A nanobody against a phosphopantetheine-binding protein from Burkholderiales

The starting design was a 124-residue nanobody set against the helices of a phosphopantetheine-binding protein from Burkholderiales, whose sequence here may represent a single domain. Every structure and outcome below reflects a computer prediction of the interface, and none was measured in a lab.

Target sequence: MNTNAFDPKGLSSEEISLEIQDWLVRHIGDLLSLPVDKVPVDAPFDRYGLDSAAAVGMIGDLGDWLGKTLEPTLPYDYPTAQQLADHLAAVIADAPVHSESPALSTT

Starting nanobody: QVQLVESGGGLVQPGGSLRLSCAASGFRIRLYLLAWFRQAPGKEREGVSWLYTLSDETTYVDSVKDRFTISRHNANNTVYLQMNMLKPEDTAIYYCAAGRRKPFAREPEDYKYWGQGTQVTVSS

This is the structural model for those sequences.
């Protein structure tokens, strides 16, 4: 269902990251039967039982919501909800709509 | 510019009520963990109330439980603290704070954005 597709307009890089983190928290909470306030956003996914198949499925669903094709290896490279959200926010903030605020330049 | 501005403090008699407001600008409060802290003279800043905005779950320090209520209005980008049955021990500077969402974020170092504080004085 695409009625809740992500729209980054007007959001700062930090706010984009928090929107993505909220999506991840809801998705993981549903998969693991955890309340959203108990999903550990700063711990590695494998530490609290998100297996590889679930992680691949999560990335696919996240890509659908973002309107992007995402590499299924992202949870390996960015293994916490916070790290993954921060990475994707930087990518989105650098999107080529001639934005004056490319977030990726923070390296 | 990110800013939090508290208002609604003042002098009140024991048993009275105050409502603190915290107007946020430069960010959307619905995306953040929201809290009120207070600092009495000569004491460390202590947490008073916490709002996890994804679930709307609220938590309070025991000394204010059933007397204080944290709330928010997303459209006005404002956080509130309703304080009832005020006691002299509630006298402090009250601070509004916002931080990135994570479980168990109860300490001041978990919060990135802070208001300037508003004085609440409870005395006869």
């Amino acid at each position: 269902m695409n009625t809740n597709a992500f729209d980054p307009k007007g959001l700062s890089s930090e706010e984009i990251s928090l929107e993505i983190q909220d999506w991840l928290v809801r998705h993981i909470g549903d998969l693991l039967s955890l309340p959203v306030d108990k999903v550990p956003v700063d711990a590695p996914f494998d530490r609290y039982g998100l297996d590889s198949a679930a992680a691949v499925g999560m990335i696919g669903d996240l890509g659908d919501w973002l309107g992007k094709t995402l590499e299924p290896t992202l949870p390996y490279d960015y293994p916490t909800a916070q790290q993954l959200a921060d990475h994707l926010a930087a990518v989105i903030a650098d999107a080529p709509v001639h934005s004056e605020s490319p977030a990726l330049s923070t390296t | 510019q990110v800013q939090l501005v508290e208002s609604g403090g003042g002098l009140v008699q024991p048993g009275g009520s105050l409502r603190l407001s915290c107007a946020a600008s430069g960010f959307r409060i619905r995306l953040y963990l929201l809290a009120w802290f207070r600092q009495a003279p000569g004491k460390e800043r202590e947490g008073v109330s916490w709002l996890y905005t994804l679930s709307d779950e609220t938590t309070y320090v025991d000394s204010v439980k059933d007397r204080f209520t944290i709330s928010r209005h997303n459209a006005n980008n404002t956080v509130y603290l309703q304080m009832n049955m005020l006691k002299p021990e509630d006298t402090a500077i009250y601070y509004c704070a916002a931080g990135r969402r994570k479980p168990f974020a109860r300490e001041p170092e978990d919060y990135k954005y802070w208001g300037q504080g508003t004085q609440v004085t409870v005395s006869s």

Numbering runs sequentially along each chain, without an antibody scheme. The binder's CDR1 lay along an acidic helix, where Arg28 and Arg30 paired with target Glu15 and Glu19, and Leu31 and Tyr32 covered target Leu18. In CDR2, Leu54 rested on target Asp22, Val25 and Val36. From CDR3, Arg100 reached target Asp86 and Arg101 paired with target Asp22. Binder Tyr32, Lys112 and Tyr113 converged on target Glu14.

Each variant was compared with its parent, the best design up to that point.

Variant 1. With Arg100 changed to Tyr in CDR3, the prediction was for far worse binding. The arginine had hydrogen-bonded to target Ser17, lain against Leu18 and Gln82, and formed a salt bridge with Asp86. The variant could not be placed reliably, perhaps because a rigid, neutral ring cannot follow that path to the acid.

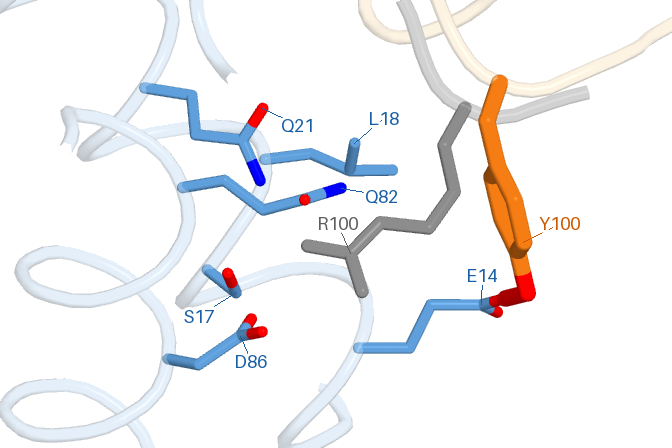
Arg100 to Tyr near target Ser17, Leu18, Gln82 and Asp86, with the old side chain gray, the new one orange and target residues blue. Throughout, dashed lines are the polar contacts of just the one model drawn; a bond that most other predictions lack is treated as absent in the text.

Variant 2. The variant combining Tyr52 to Leu and Ser55 to Thr, both in CDR2, was predicted to bind worse. Leu52 kept the tyrosine's contact with target Asp37, and Thr55 settled against Val36, which the serine had only grazed. However, binder Leu54 lost target Val25. That shift may explain the decline, but it cannot be assigned to either mutation.

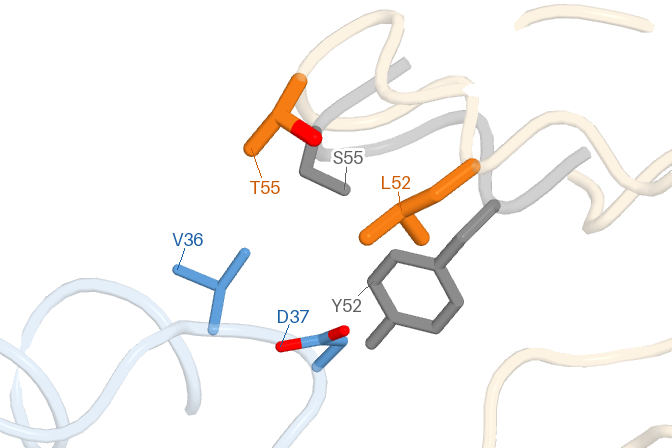
Tyr52 to Leu and Ser55 to Thr beside target Val36 and Asp37.

Variant 3. The Arg100 to Pro variant was modelled as a far worse binder than the parent. Proline only brushed target Glu14 and replaced none of the arginine's contacts. Binder Arg28 also lost its salt bridge to target Glu15, and binder Leu54 left Val25, suggesting that the disturbance spread well beyond CDR3.

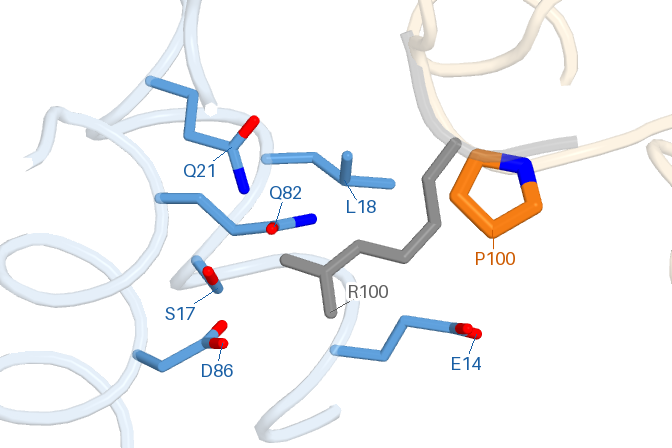
Arg100 to Pro with target Glu14, Ser17, Leu18, Gln82 and Asp86.

Variant 4. Phe27 to Thr, in CDR1, was predicted to enhance affinity. The phenylalanine had scarcely met target Glu15, whereas threonine hydrogen-bonded to it, as suits a small hydroxyl beside a carboxylate. Binder Arg28 gave up target Gly10, Leu11 and a backbone bond to Glu15, but binder Arg100 gained Gln21 and binder Pro103 reached Val39. This variant became the parent.

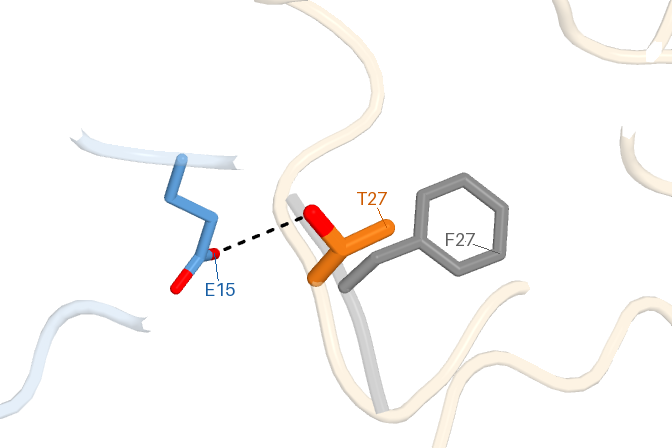
Phe27 to Thr next to target Glu15.

Variant 5. For Tyr32 to Arg in CDR1 with Ser55 to Met in CDR2, the computed result was much poorer binding. The nanobody adopted a different pose. Tyr32 had held target Glu14 and Leu18, while Arg32 instead met the Asp7 backbone, Leu11 and Glu19. Met55 lay against target Arg26, away from the serine's place near Val36 and Asp37. The new contacts apparently did not compensate, though either mutation could have driven the move.

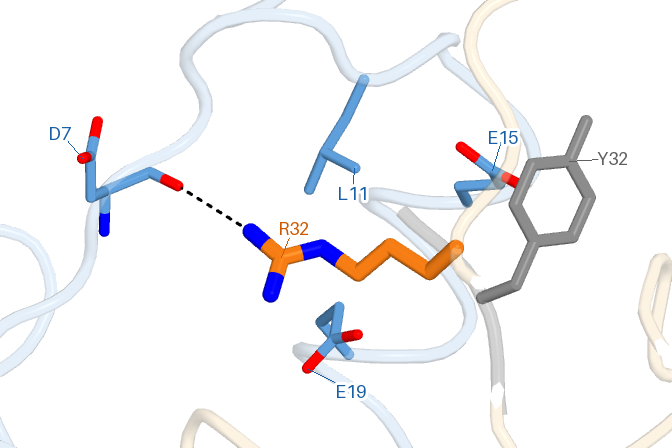
Tyr32 to Arg with target Asp7, Leu11, Glu15 and Glu19, the old binder laid onto the new pose.

Variant 6. With Glu57 to Lys in CDR2 and Arg101 to His in CDR3, the prediction was for better binding. Glu57 had sat near the like-charged target Asp37, and lysine formed a salt bridge there, although it also approached target Lys38. His101 kept the backbone bond to target Gln21 and exchanged the Asp22 salt bridge for a hydrogen bond. Charge reversal is a plausible source of the gain, but neither mutation was tested alone. Both were carried forward.

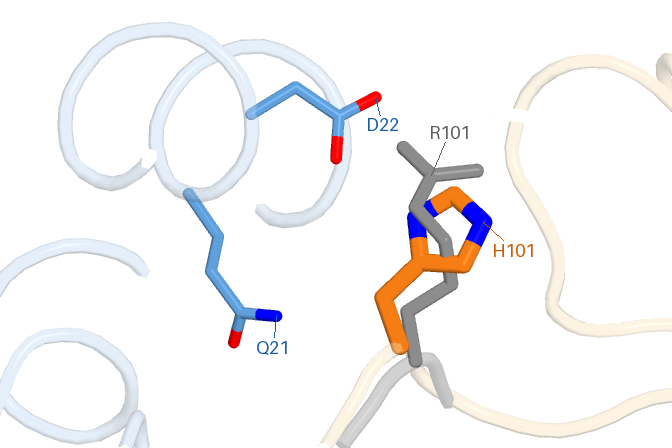
Arg101 to His beside target Gln21 and Asp22.

Variant 7. The Phe104 to Gly variant, altered in CDR3, was expected to bind better. The ring had only skimmed target Lys38, and glycine made no lasting contact, but neighboring binder Pro103 gained target Asp37. Removing a bulky, little-used side chain may have let the loop settle closer. Gly104 was retained.

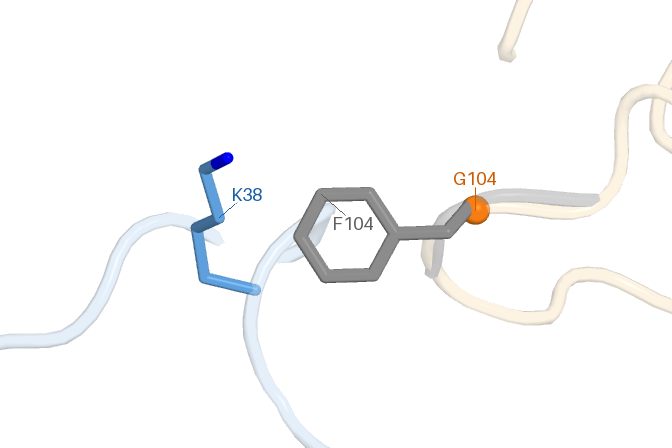
Phe104 to Gly near target Lys38.

Variant 8. The Tyr113 to Phe variant, also in CDR3, was a far worse predicted binder than the parent. Tyrosine had both leaned on target Glu14 and hydrogen-bonded to it, and with phenylalanine no dependable pose emerged. Since the residues differ only by a hydroxyl, that hydrogen bond probably mattered greatly.

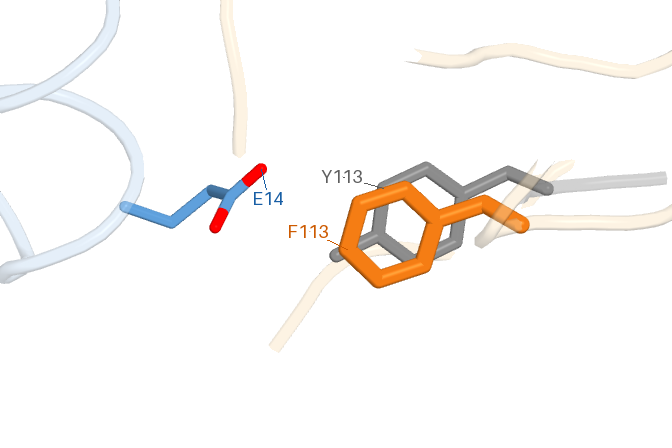
Tyr113 to Phe beside target Glu14.

Variant 9. Tyr32 to His was predicted to reduce affinity sharply, and the variant's position on the target was uncertain. Histidine is aromatic and can donate a hydrogen bond, but it is shorter than tyrosine. It may have been unable to reach target Glu14 while also covering Leu18.

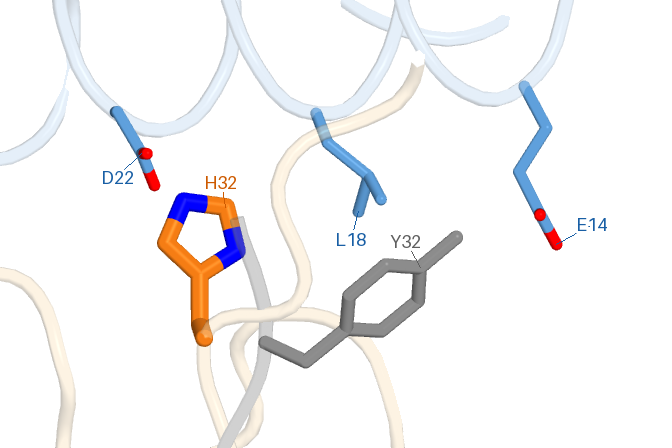
Tyr32 to His with target Glu14, Leu18 and Asp22, the variant laid onto the earlier design's pose.

Variant 10. For Leu54 to Ile in CDR2 with Pro103 to Lys in CDR3, the modelled outcome was far poorer binding, with no trustworthy pose. In the parent, Leu54 had nestled among target Asp22, Val25, Arg26 and Val36, and Pro103 had lain along target Asp37 to Pro40. Isoleucine's earlier branching may have fitted badly, or the lysine may have been repelled by target Lys38. The two effects could not be separated.

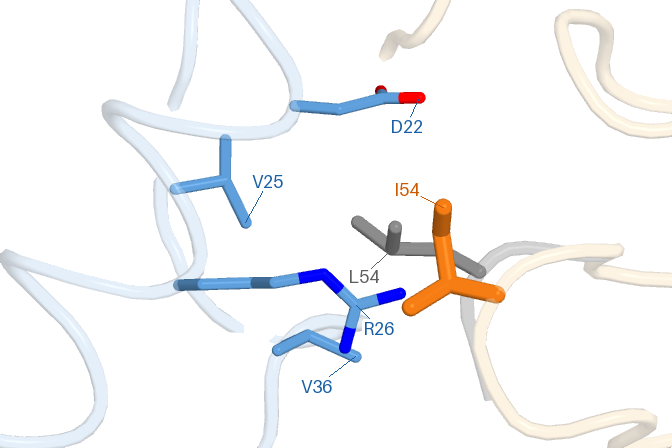
Leu54 to Ile among target Asp22, Val25, Arg26 and Val36, the variant laid onto the earlier design's pose.

Variant 11. With Leu33 changed to Asp in CDR1, the prediction was for better binding. Neither residue touched the target consistently. Elsewhere, binder Ser55 gained a hydrogen bond to target Asp37, and binder Lys57 was no longer close to target Lys38, while binder Tyr52 lost Asp37 and binder His101 lost its bond to Asp22. These mixed changes do not clearly explain the gain, which was presumably indirect. Asp33 joined the parent.

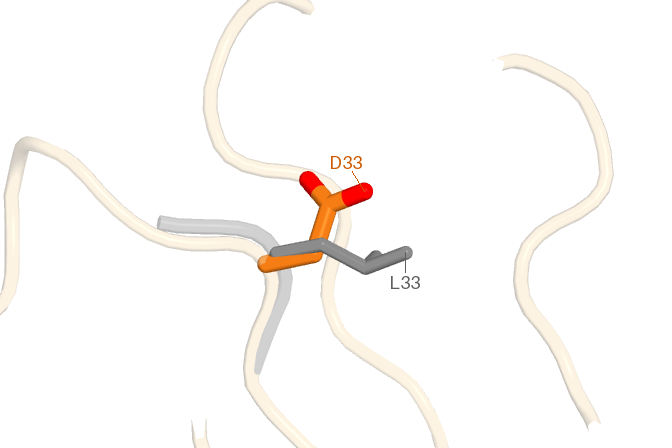
Leu33 to Asp, with no target residue close enough to be drawn.

Variant 12. The variant pairing Leu31 to Ile in CDR1 with Tyr113 to Phe was computed to bind far worse. Ile31 kept target Glu15 and Leu18 but lost Glu19, and Phe113 no longer held Glu14. Binder Tyr32 also let go of Glu14 and Leu18, and new contacts from binder Ser55 and His101 did not make up for it. Phe113 alone had been very costly in variant 8, so the effect of Ile31 remained unclear.

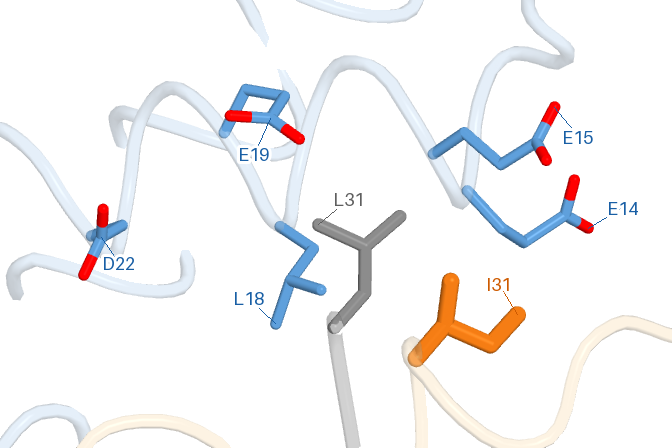
Leu31 to Ile near target Glu15, Leu18 and Glu19.

Variant 13. The Arg100 to Asn variant was modelled as a much weaker binder than the parent. Asparagine kept contact with target Leu18 but lost Ser17, Gln21, Gln82 and Asp86, and contacts from CDR1 and CDR2 slipped as well. A short, neutral amide apparently could not span the site.

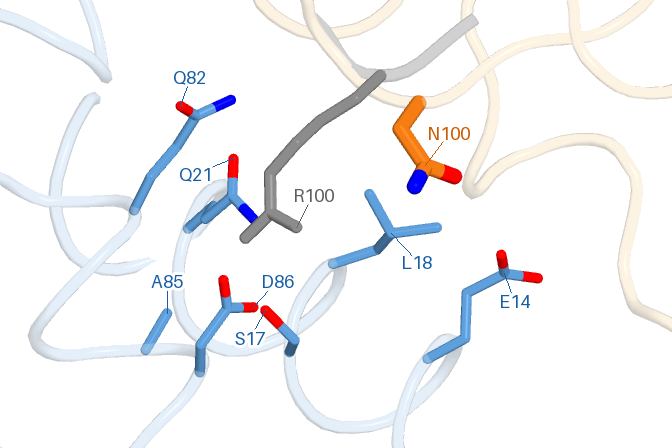
Arg100 to Asn with target Ser17, Leu18, Gln21, Gln82 and Asp86.

Variant 14. Pro103 to Val was predicted to leave affinity about the same. Proline had rested on target Asp37 and Val41, whereas valine lay against Lys38, and binder Ser55 lost its bond to Asp37. The position seemed to tolerate another small nonpolar side chain, but the parent kept its proline.

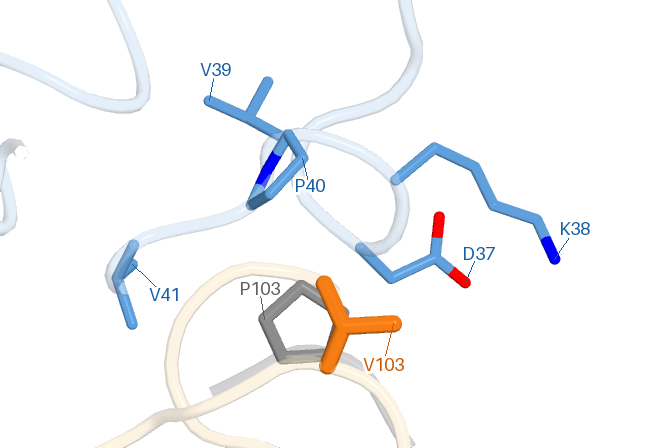
Pro103 to Val beside target Asp37, Lys38 and Val41.

Variant 15. For Arg30 to Met in CDR1 with Tyr113 to Phe, the prediction came to much poorer binding and no reliable placement. The mutations removed the groups that had formed a salt bridge to target Glu19 and a hydrogen bond to target Glu14. The missing hydroxyl could account for the result by itself, so this did not establish a need for Arg30.

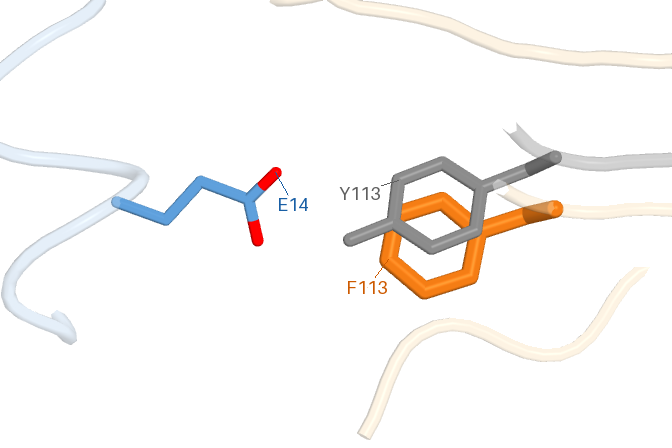
Tyr113 to Phe next to target Glu14.

Variant 16. With Tyr32 changed to Thr, binding was expected to be far worse, and no convincing pose was found. Threonine retains a hydroxyl but holds it close to the backbone and has no ring to lay over target Leu18. As with histidine, it probably lacked the reach to target Glu14.

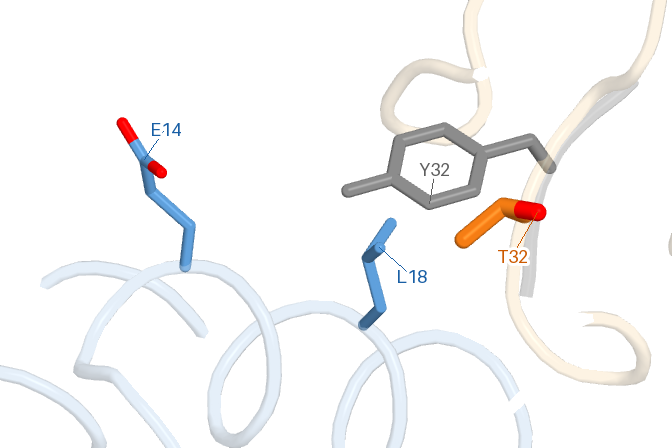
Tyr32 to Thr near target Glu14 and Leu18.

Variant 17. The Arg100 to Lys variant was predicted to bind far worse. Lysine preserved both the salt bridge to target Asp86 and the contact with Leu18, yet lost Ser17, Gln21 and Gln82. Positive charge therefore seemed insufficient without arginine's broad guanidinium group, which can donate hydrogen bonds in several directions.

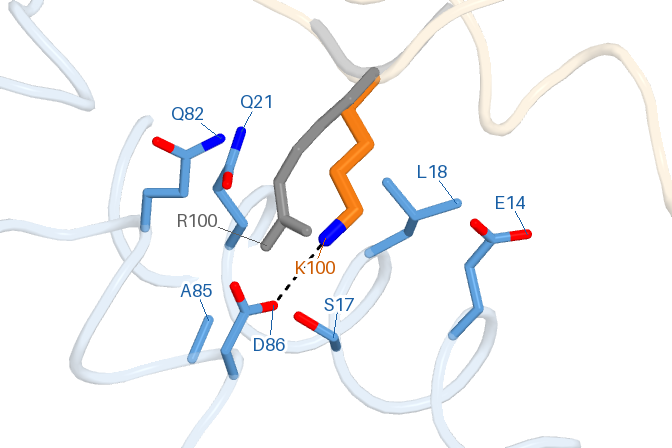
Arg100 to Lys with target Ser17, Leu18, Gln21, Gln82 and Asp86.

The best design overall was variant 11, carrying Phe27 to Thr, Leu33 to Asp, Glu57 to Lys, Arg101 to His and Phe104 to Gly. It was predicted to bind far better than the start, and its interface was modelled with confidence.

Final nanobody: QVQLVESGGGLVQPGGSLRLSCAASGTRIRLYDLAWFRQAPGKEREGVSWLYTLSDKTTYVDSVKDRFTISRHNANNTVYLQMNMLKPEDTAIYYCAAGRHKPGAREPEDYKYWGQGTQVTVSS

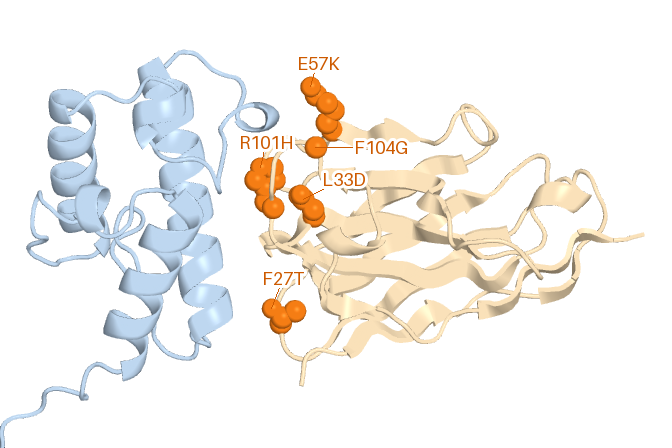
The whole final complex, with the target pale blue, the binder pale orange and side chains that differ from the start as orange spheres.

The predictions favored arginine at binder position 100, linking target Ser17, Gln21 and Asp86 while lying on Leu18 and Gln82. They also favored tyrosines at binder positions 32 and 113, each hydrogen-bonded to target Glu14. Every replacement tried at these positions, even lysine for arginine or phenylalanine for tyrosine, came with a large predicted loss and is best avoided.

Around that core, binder Arg28, Arg30 and Lys112 matched the target's glutamates, while binder Leu31 covered target Leu18 and binder Leu54 covered Val25 and Val36. None of these was mutated alone, so their individual importance is less certain. At the edges, the predictions favored a small polar residue at binder position 27, aspartate at 33 and glycine at 104, and accepted proline or valine at 103. They also favored Lys57 and His101 as a pair, which argues tentatively against an acid facing target Asp37. The Thr27 and Lys57 contacts were not seen in the final interface, so the gains there may have come from removing ill-suited side chains while leaving the core intact.